# Fitting a minibinder to a Telluria response regulator domain

The surface this binder covers is formed by a target helix with exposed hydrophobic side chains, polar residues at either end of it, and a neighbouring loop that leads into another helix. The target is a response regulatory domain-containing protein from the Telluria group, and the binder is a 63-residue design with two helices.

Target sequence: MNQINARVLLVDDNKDAVDMVSQFLFIQRIDRRVAYNGASAVALLAEWPADIVLLDIEMPGMDGYETAIAMHALPRCAELPIVAWTGWDDPGSREAMARAHMVSRLTKPVAMAELLAMVSRFSSGDPTR

Starting binder: EEAEEEEGDEDVRRRRMRRLMKKLRKVARLVERDEVNGEEIEELKEELEEEIDEFWAWLFRRR

The two are predicted to dock like this:
């Protein structure tokens, strides 16, 4: 049985979608937290050190790129893997992703198997478990 | 009329989401107990995965 031993922070202003994914991760025995906007996500990360962040880009107010930059500015988070989680495959976004140091992209709708593979890929072997 | 169709689509979305979340919570309780056959739970997880993928695709396809 594949066991992911990582703390996953899910950030998306679509509460229905993020709560569904959150509950699915729980069923997979994955420790996770959710935030519904960038500001609360940064605040939560400061108090709950995640091993990986799945971060929606198109959020009102503080967008995902701004959120990622703010997250990486937190103590001990400079190399935190942040995966862009977007409903839009926009070629113009690659510069913004690079500037925000995002490690990869999940394009919605994403299969849950693909999402789990991404979490596993960037969180395996972390000694802070 | 148009409002009814939009409200109807949103009502369908809410009902489907509520049903899916209820099933997810039910399976989550089985997982928490750690007393149920692991093979049966894995079959339920696979079923849920398919339902989530289908609902997720439905949400984004309607754009």
């Amino acid at each position: 049985m594949n066991q992911i031993n990582a703390r996953v922070l899910l950030v998306d202003d679509n509460k229905d979608a993020v709560d569904m994914v959150s509950q699915f991760l729980f069923i997979q025995r994955i420790d996770r937290r959710v935030a519904y906007n960038g500001a609360s996500a940064v605040a939560l990360l400061a108090e709950w050190p995640a091993d990986i962040v799945l971060l929606d880009i198109e959020m009102p107010g503080m967008d995902g790129y701004e959120t990622a930059i703010a997250m990486h500015a937190l103590p001990r988070c400079a190399e935190l893997p942040i995966v862009a989680w977007t409903g839009w495959d926009d070629p113009g976004s690659r510069e913004a992703m690079a500037r925000a140091h995002m490690v990869s992209r999940l394009t919605k709708p994403v299969a849950m198997a693909e999402l789990l593979a991404m979490v596993s890929r960037f969180s395996s072997g972390d000694p802070t478990r | 009329e148009e409002a009814e169709e939009e409200e109807g689509d949103e009502d369908v979305r809410r009902r489907r989401m509520r049903r899916l979340m209820k099933k997810l919570r039910k399976v989550a309780r089985l997982v928490e107990r750690d007393e149920v056959n692991g093979e049966e739970i894995e079959e339920l997880k696979e079923e849920l995965e398919e339902e989530i993928d289908e609902f997720w695709a439905w949400l984004f396809r309607r754009r």

All structures and outcomes here are computed, and none has been confirmed by experiment. Each candidate is built on the current lead and compared with it. Residues belong to the binder unless marked as the target's.

## Candidate 1

Is predicted binding enhanced by L24Y/E42A/F60Y? No, it is diminished. Y24, in the first helix, meets the same target residues as the leucine (M20, Q23, F24 and I27), and Y60, in the second, stays against target K108 and P109. Position 42 makes no lasting contact either way. M21 loses target M20, perhaps because the bulkier Y24 shifts the helix.

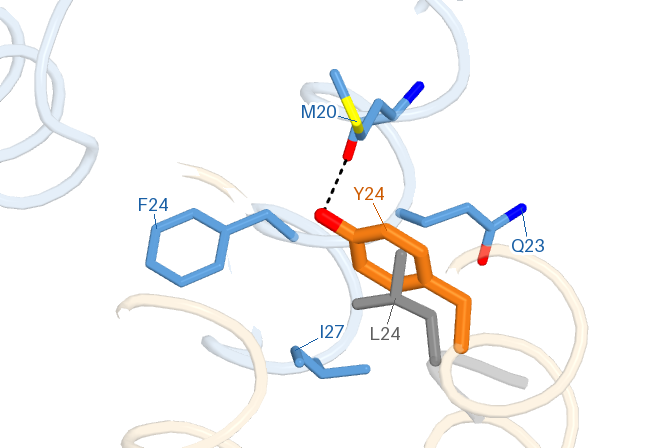
L24Y beside target M20, Q23, F24 and I27, with the old side chain gray, the new one orange and the target's residues blue. The close-ups each come from a single predicted structure, whose polar contacts are dashed; the text goes by what most predictions agree on, which may be fewer bonds.

## Candidate 2

Judge L20E/I52L/A57S: does predicted binding drop? Yes, it drops. L20 and I52 both rest on target M20, but E20 only grazes it and L52 keeps just target F24 and M112. W56 also leaves the methionine, while position 57 remains marginal. Uncovering this hydrophobic side chain and putting a charge beside it is a plausible cause.

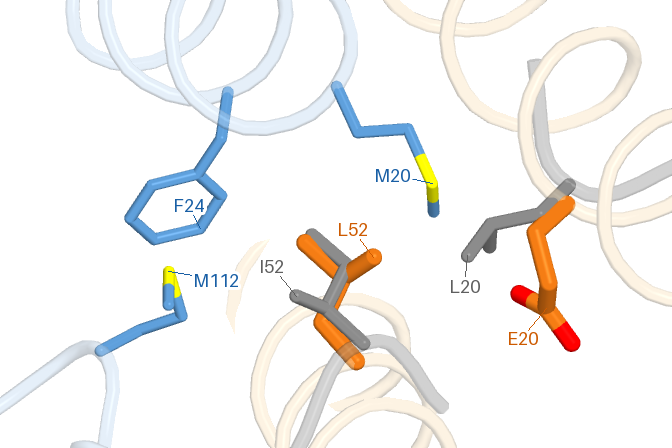
I52L and L20E with target M20, F24 and M112.

## Candidate 3

Does V27A/E32Q/K45R cost us anything in predicted binding? No, binding holds. A27 still reaches target I27, while Q32 loosens from target F26. R45 keeps the hydrogen bond to the backbone of target I27 and adds target Q28, but brings its positive charge near target R29. Gains and losses may cancel, and the starting design remains the current lead.

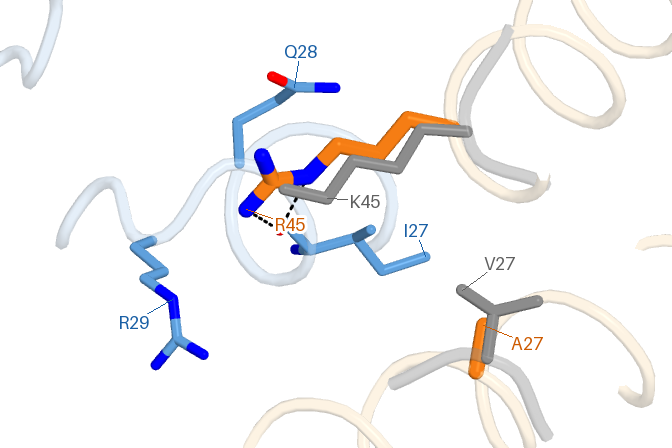
K45R and V27A with target I27, Q28 and R29.

## Candidate 4

Is binding predicted to be enhanced by L24Y/V31F/D53V? No, it is greatly diminished. The complex cannot be placed reliably, so only the old contacts offer clues. L24 and V31 fit against target I27, where aromatic rings may be too large. D53 hydrogen-bonds to the backbone of target M112, which a valine side chain cannot do.

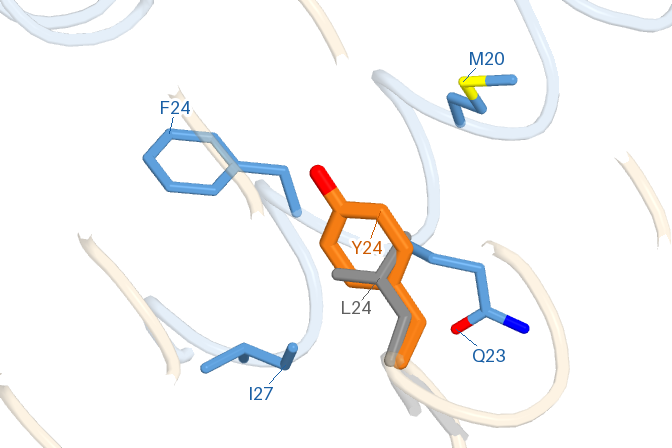
L24Y with target M20, Q23, F24 and I27.

## Candidate 5

Judge L24R/W56F: does modelled binding drop? Yes, steeply, and again the binder's placement is uncertain. Arginine brings a charge to a position among target M20, F24 and I27. Phenylalanine shrinks a side chain that spans from target A17 and M20 to W85 and P109. Either mutation could be responsible.

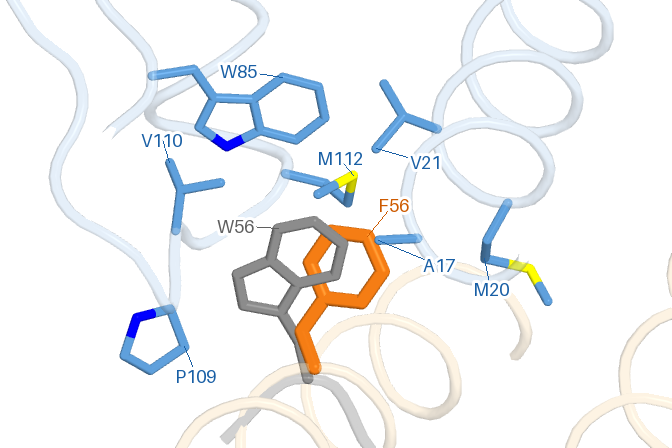
W56F with target A17, M20, V21, W85, P109, V110 and M112.

## Candidate 6

Does D53A/F60L cost us anything in predicted binding? Yes, binding weakens. L60 keeps target K108 and P109, but A53 gives up both the contact with target A111 and the hydrogen bond to target M112. E49 also loses its bond to the backbone of target A113. These lost polar anchors are the likelier explanation.

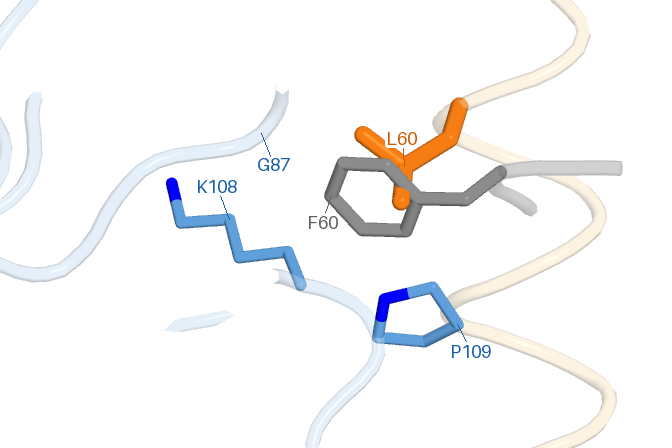
F60L with target G87, K108 and P109.

## Candidate 7

Is predicted binding enhanced by M17Y/I41L/L59F? Yes, it is enhanced, and this becomes the current lead. Y17 keeps the methionine's contacts with target D16 and M20 and adds a hydrogen bond to the D16 backbone. L41 just brushes target I27 and R29, and F59 has no stable partner. The tyrosine may contribute most, although it is not tested alone.

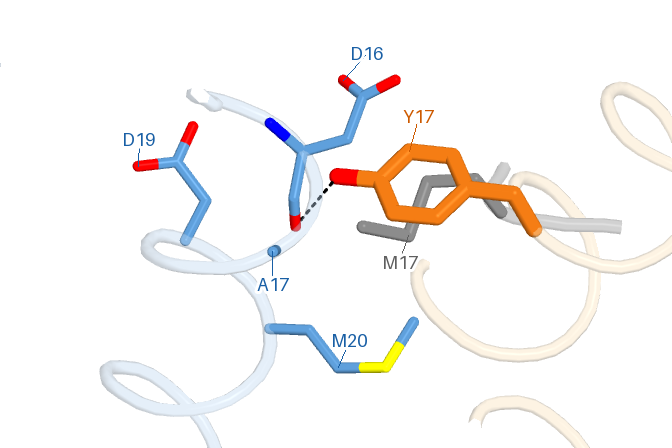
M17Y with target D16, A17, D19 and M20.

## Candidate 8

Judge L20V/V27P/D53L: does predicted binding drop? Yes, sharply, leaving no dependable model of the complex. Valine shortens a side chain that lies on target M20. Proline is likely to distort the first helix where it meets target I27, and leucine cannot replace the aspartate's hydrogen bond to target M112.

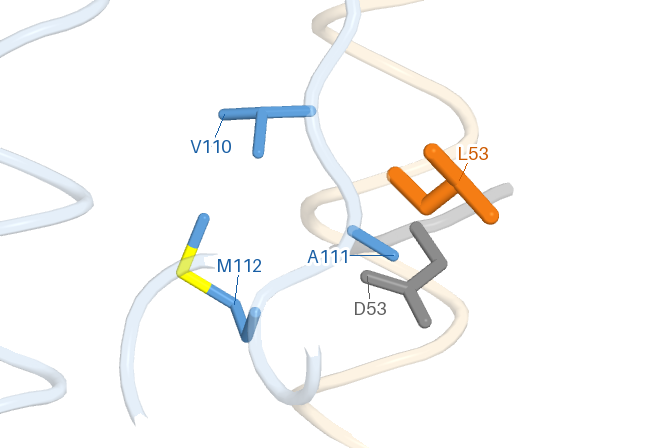
D53L with target V110, A111 and M112.

## Candidate 9

Does L24K/E32L/L41M cost us anything in modelled binding? Yes, a great deal, and the binder has no clear placement. In the current lead, L24 touches target F24, E32 lies against target F26, and L41 is peripheral. As in candidate 5, a positive charge at position 24 may suit its hydrophobic surroundings poorly.

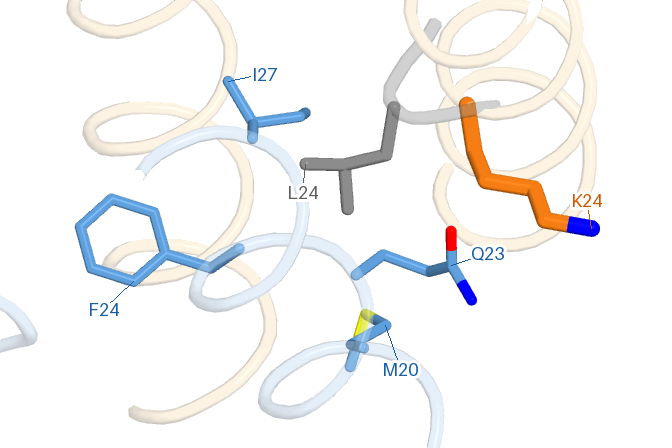
L24K with target M20, Q23, F24 and I27.

## Candidate 10

Is predicted binding enhanced by A28G/K45Q/W56A/F60A? Yes, it is enhanced, and all these mutations are carried forward. G28 eases away from target F26 and I27, and A56 gives up most of the tryptophan's contact, while A60 still reaches target K108 and P109. Q45 hydrogen-bonds to the backbone of target I27, and F59 now settles against target D16 and A17.

Removing bulk may let the second helix sit differently. The tryptophan is evidently dispensable here, which casts more suspicion on L24R in candidate 5.

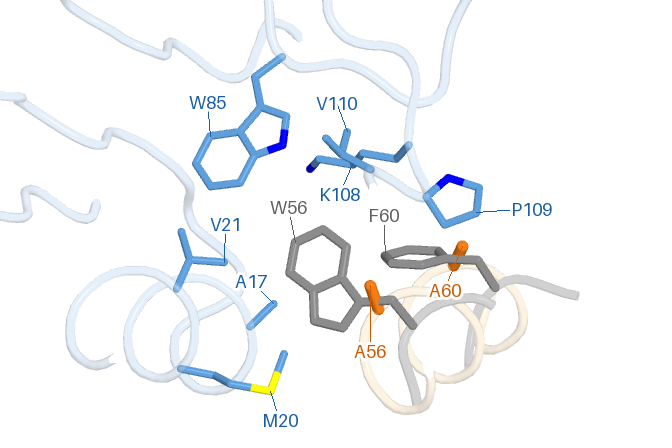
W56A and F60A with target A17, M20, V21, W85, K108, P109 and V110.

## Candidate 11

Judge M21F/V27W/Q45Y: does computed binding drop? Yes, heavily. F21 keeps target D19 and M20, and Y45 keeps the glutamine's interactions with target I27 and Q28. W27, though larger than valine, hardly reaches target I27. The rings may fit poorly, but other contacts are gained and the changes do not explain so large a fall.

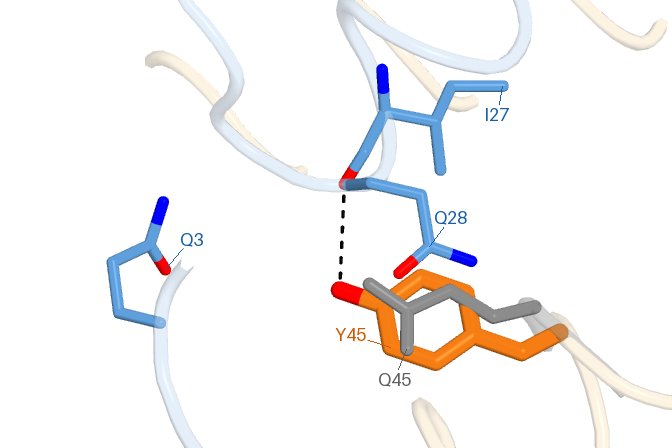
Q45Y with target Q3, I27 and Q28.

## Candidate 12

Does E49G/I52V/F55L cost us anything in predicted binding? No, it gains binding and becomes the current lead. G49 loses the hydrogen bond to target A113 and most contact with target F24 and M112. V52 keeps target M20, F24 and M112, and L55 keeps target M20. Meanwhile L24 regains target F24, L48 reaches target I27, and A57 meets target P109. Smaller side chains may allow a closer fit overall.

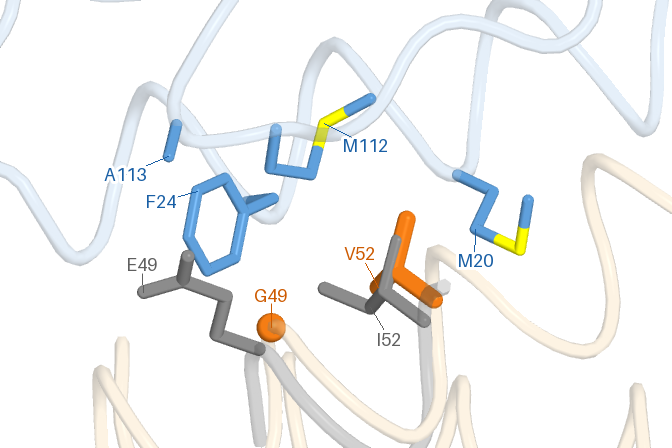
I52V and E49G with target M20, F24, M112 and A113.

## Candidate 13

Is predicted binding enhanced by D9Y/R13M? Yes, it is enhanced, and both mutations are kept. These first-helix positions make no lasting contact with the target before or after, so contacts do not explain the gain. An effect on the binder's own helix is possible.

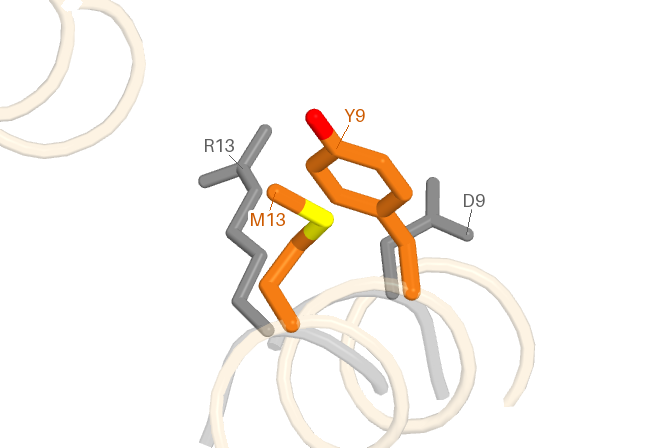
D9Y and R13M, with no target residue near enough to draw.

## Candidate 14

Judge M21L/A57S/F59R: does predicted binding drop? Yes, by a wide margin. L21 trades target D19 and M20 for Q23, and S57 pulls back from target P109. Where F59 covers target D16, A17 and M20, R59 retains only A17. As in candidate 2, exposing target M20 may be costly.

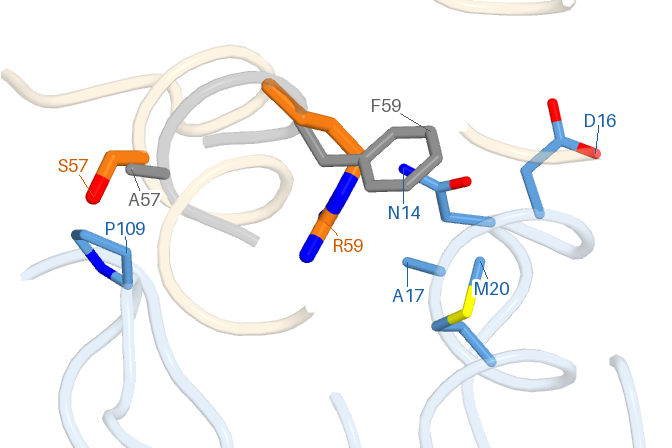
F59R and A57S with target N14, D16, A17, M20 and P109.

## Candidate 15

Does L41N/D53F/A57D cost us anything in predicted binding? Yes, much is lost. Position 41 stays peripheral, and D57 places a charge against target P109. F53 spreads across target V21, F24, V110, A111, M112 and L115, but forfeits the backbone hydrogen bond. V52 loses target M112 and L48 loses target I27, suggesting that the ring displaces its neighbours.

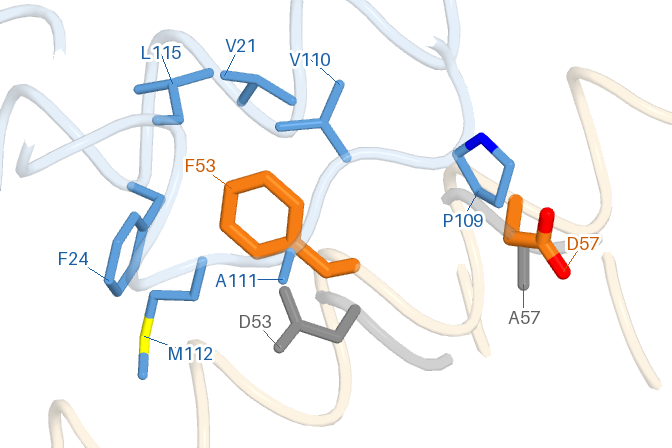
D53F and A57D with target V21, F24, P109, V110, A111, M112 and L115.

## Candidate 16

Is predicted binding enhanced by E6Q/E10N? No, it is essentially unaltered, and the current lead stands. Both positions lie early in the first helix without regular target contact, so removing their charges probably changes little at the interface.

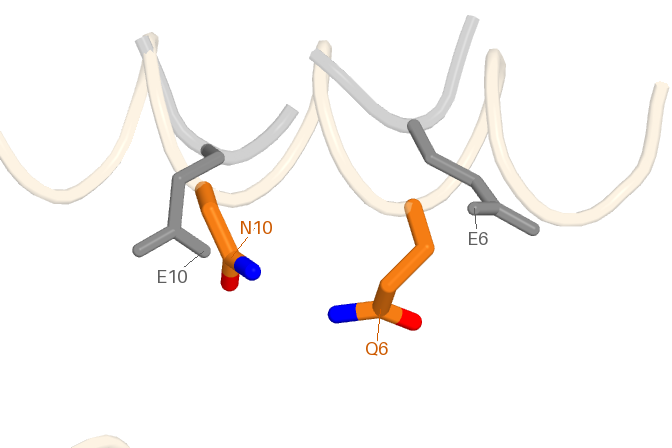
E6Q and E10N, with no target residue near enough to draw.

## Candidate 17

Judge E6Q/R25Y/E42R: does modelled binding drop? No, it holds steady, and the mutations are not adopted. Y25 lies against target Q23 much as the arginine does. Q6 stays clear of the target, and R42 loses only a faint touch on target M1.

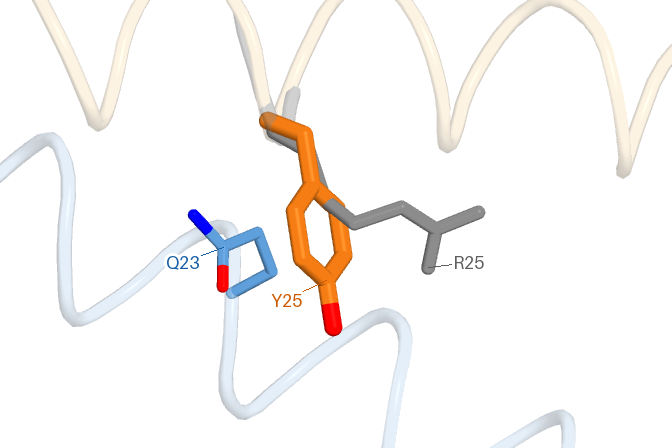
R25Y beside target Q23.

## What this target wants

The best design is candidate 13, which also carries the mutations of candidates 7, 10 and 12. It has a confidently modelled interface and is predicted to bind far better than the start.

Final binder: EEAEEEEGYEDVMRRRYRRLMKKLRKVGRLVERDEVNGEELEELQEELGEEVDELAAWFARRR

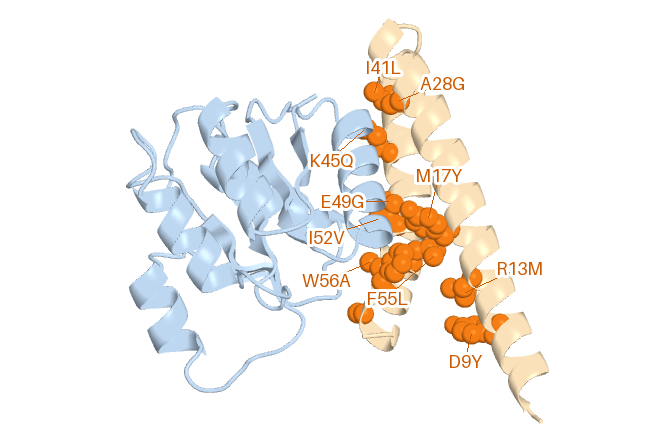
The final complex, with the target pale blue, the binder pale orange and the side chains that differ from the start as orange spheres.

Because the mutations come in groups, these preferences are inferences. The predictions favor hydrophobic cover for target M20, supplied by Y17, L20, M21, V52, L55 and F59. They favor aliphatic side chains against target F24 (L24, V52) and target I27 (V27, V31, L48).

Polar anchors surround this core. Y17, Q45 and D53 hydrogen-bond to the backbone of target D16, I27 and M112 respectively, and D34 forms a salt bridge with target R29. Along the second helix, the predictions favor small residues: glycine at 49 and alanine at 56, 57 and 60.

They argue against replacing L24 with an aromatic or charged residue, or D53 with a nonpolar one, since every such candidate fares worse. Charges at 20 or 59, polar residues at 57, and proline or tryptophan at 27 also appear only in designs predicted to bind more weakly.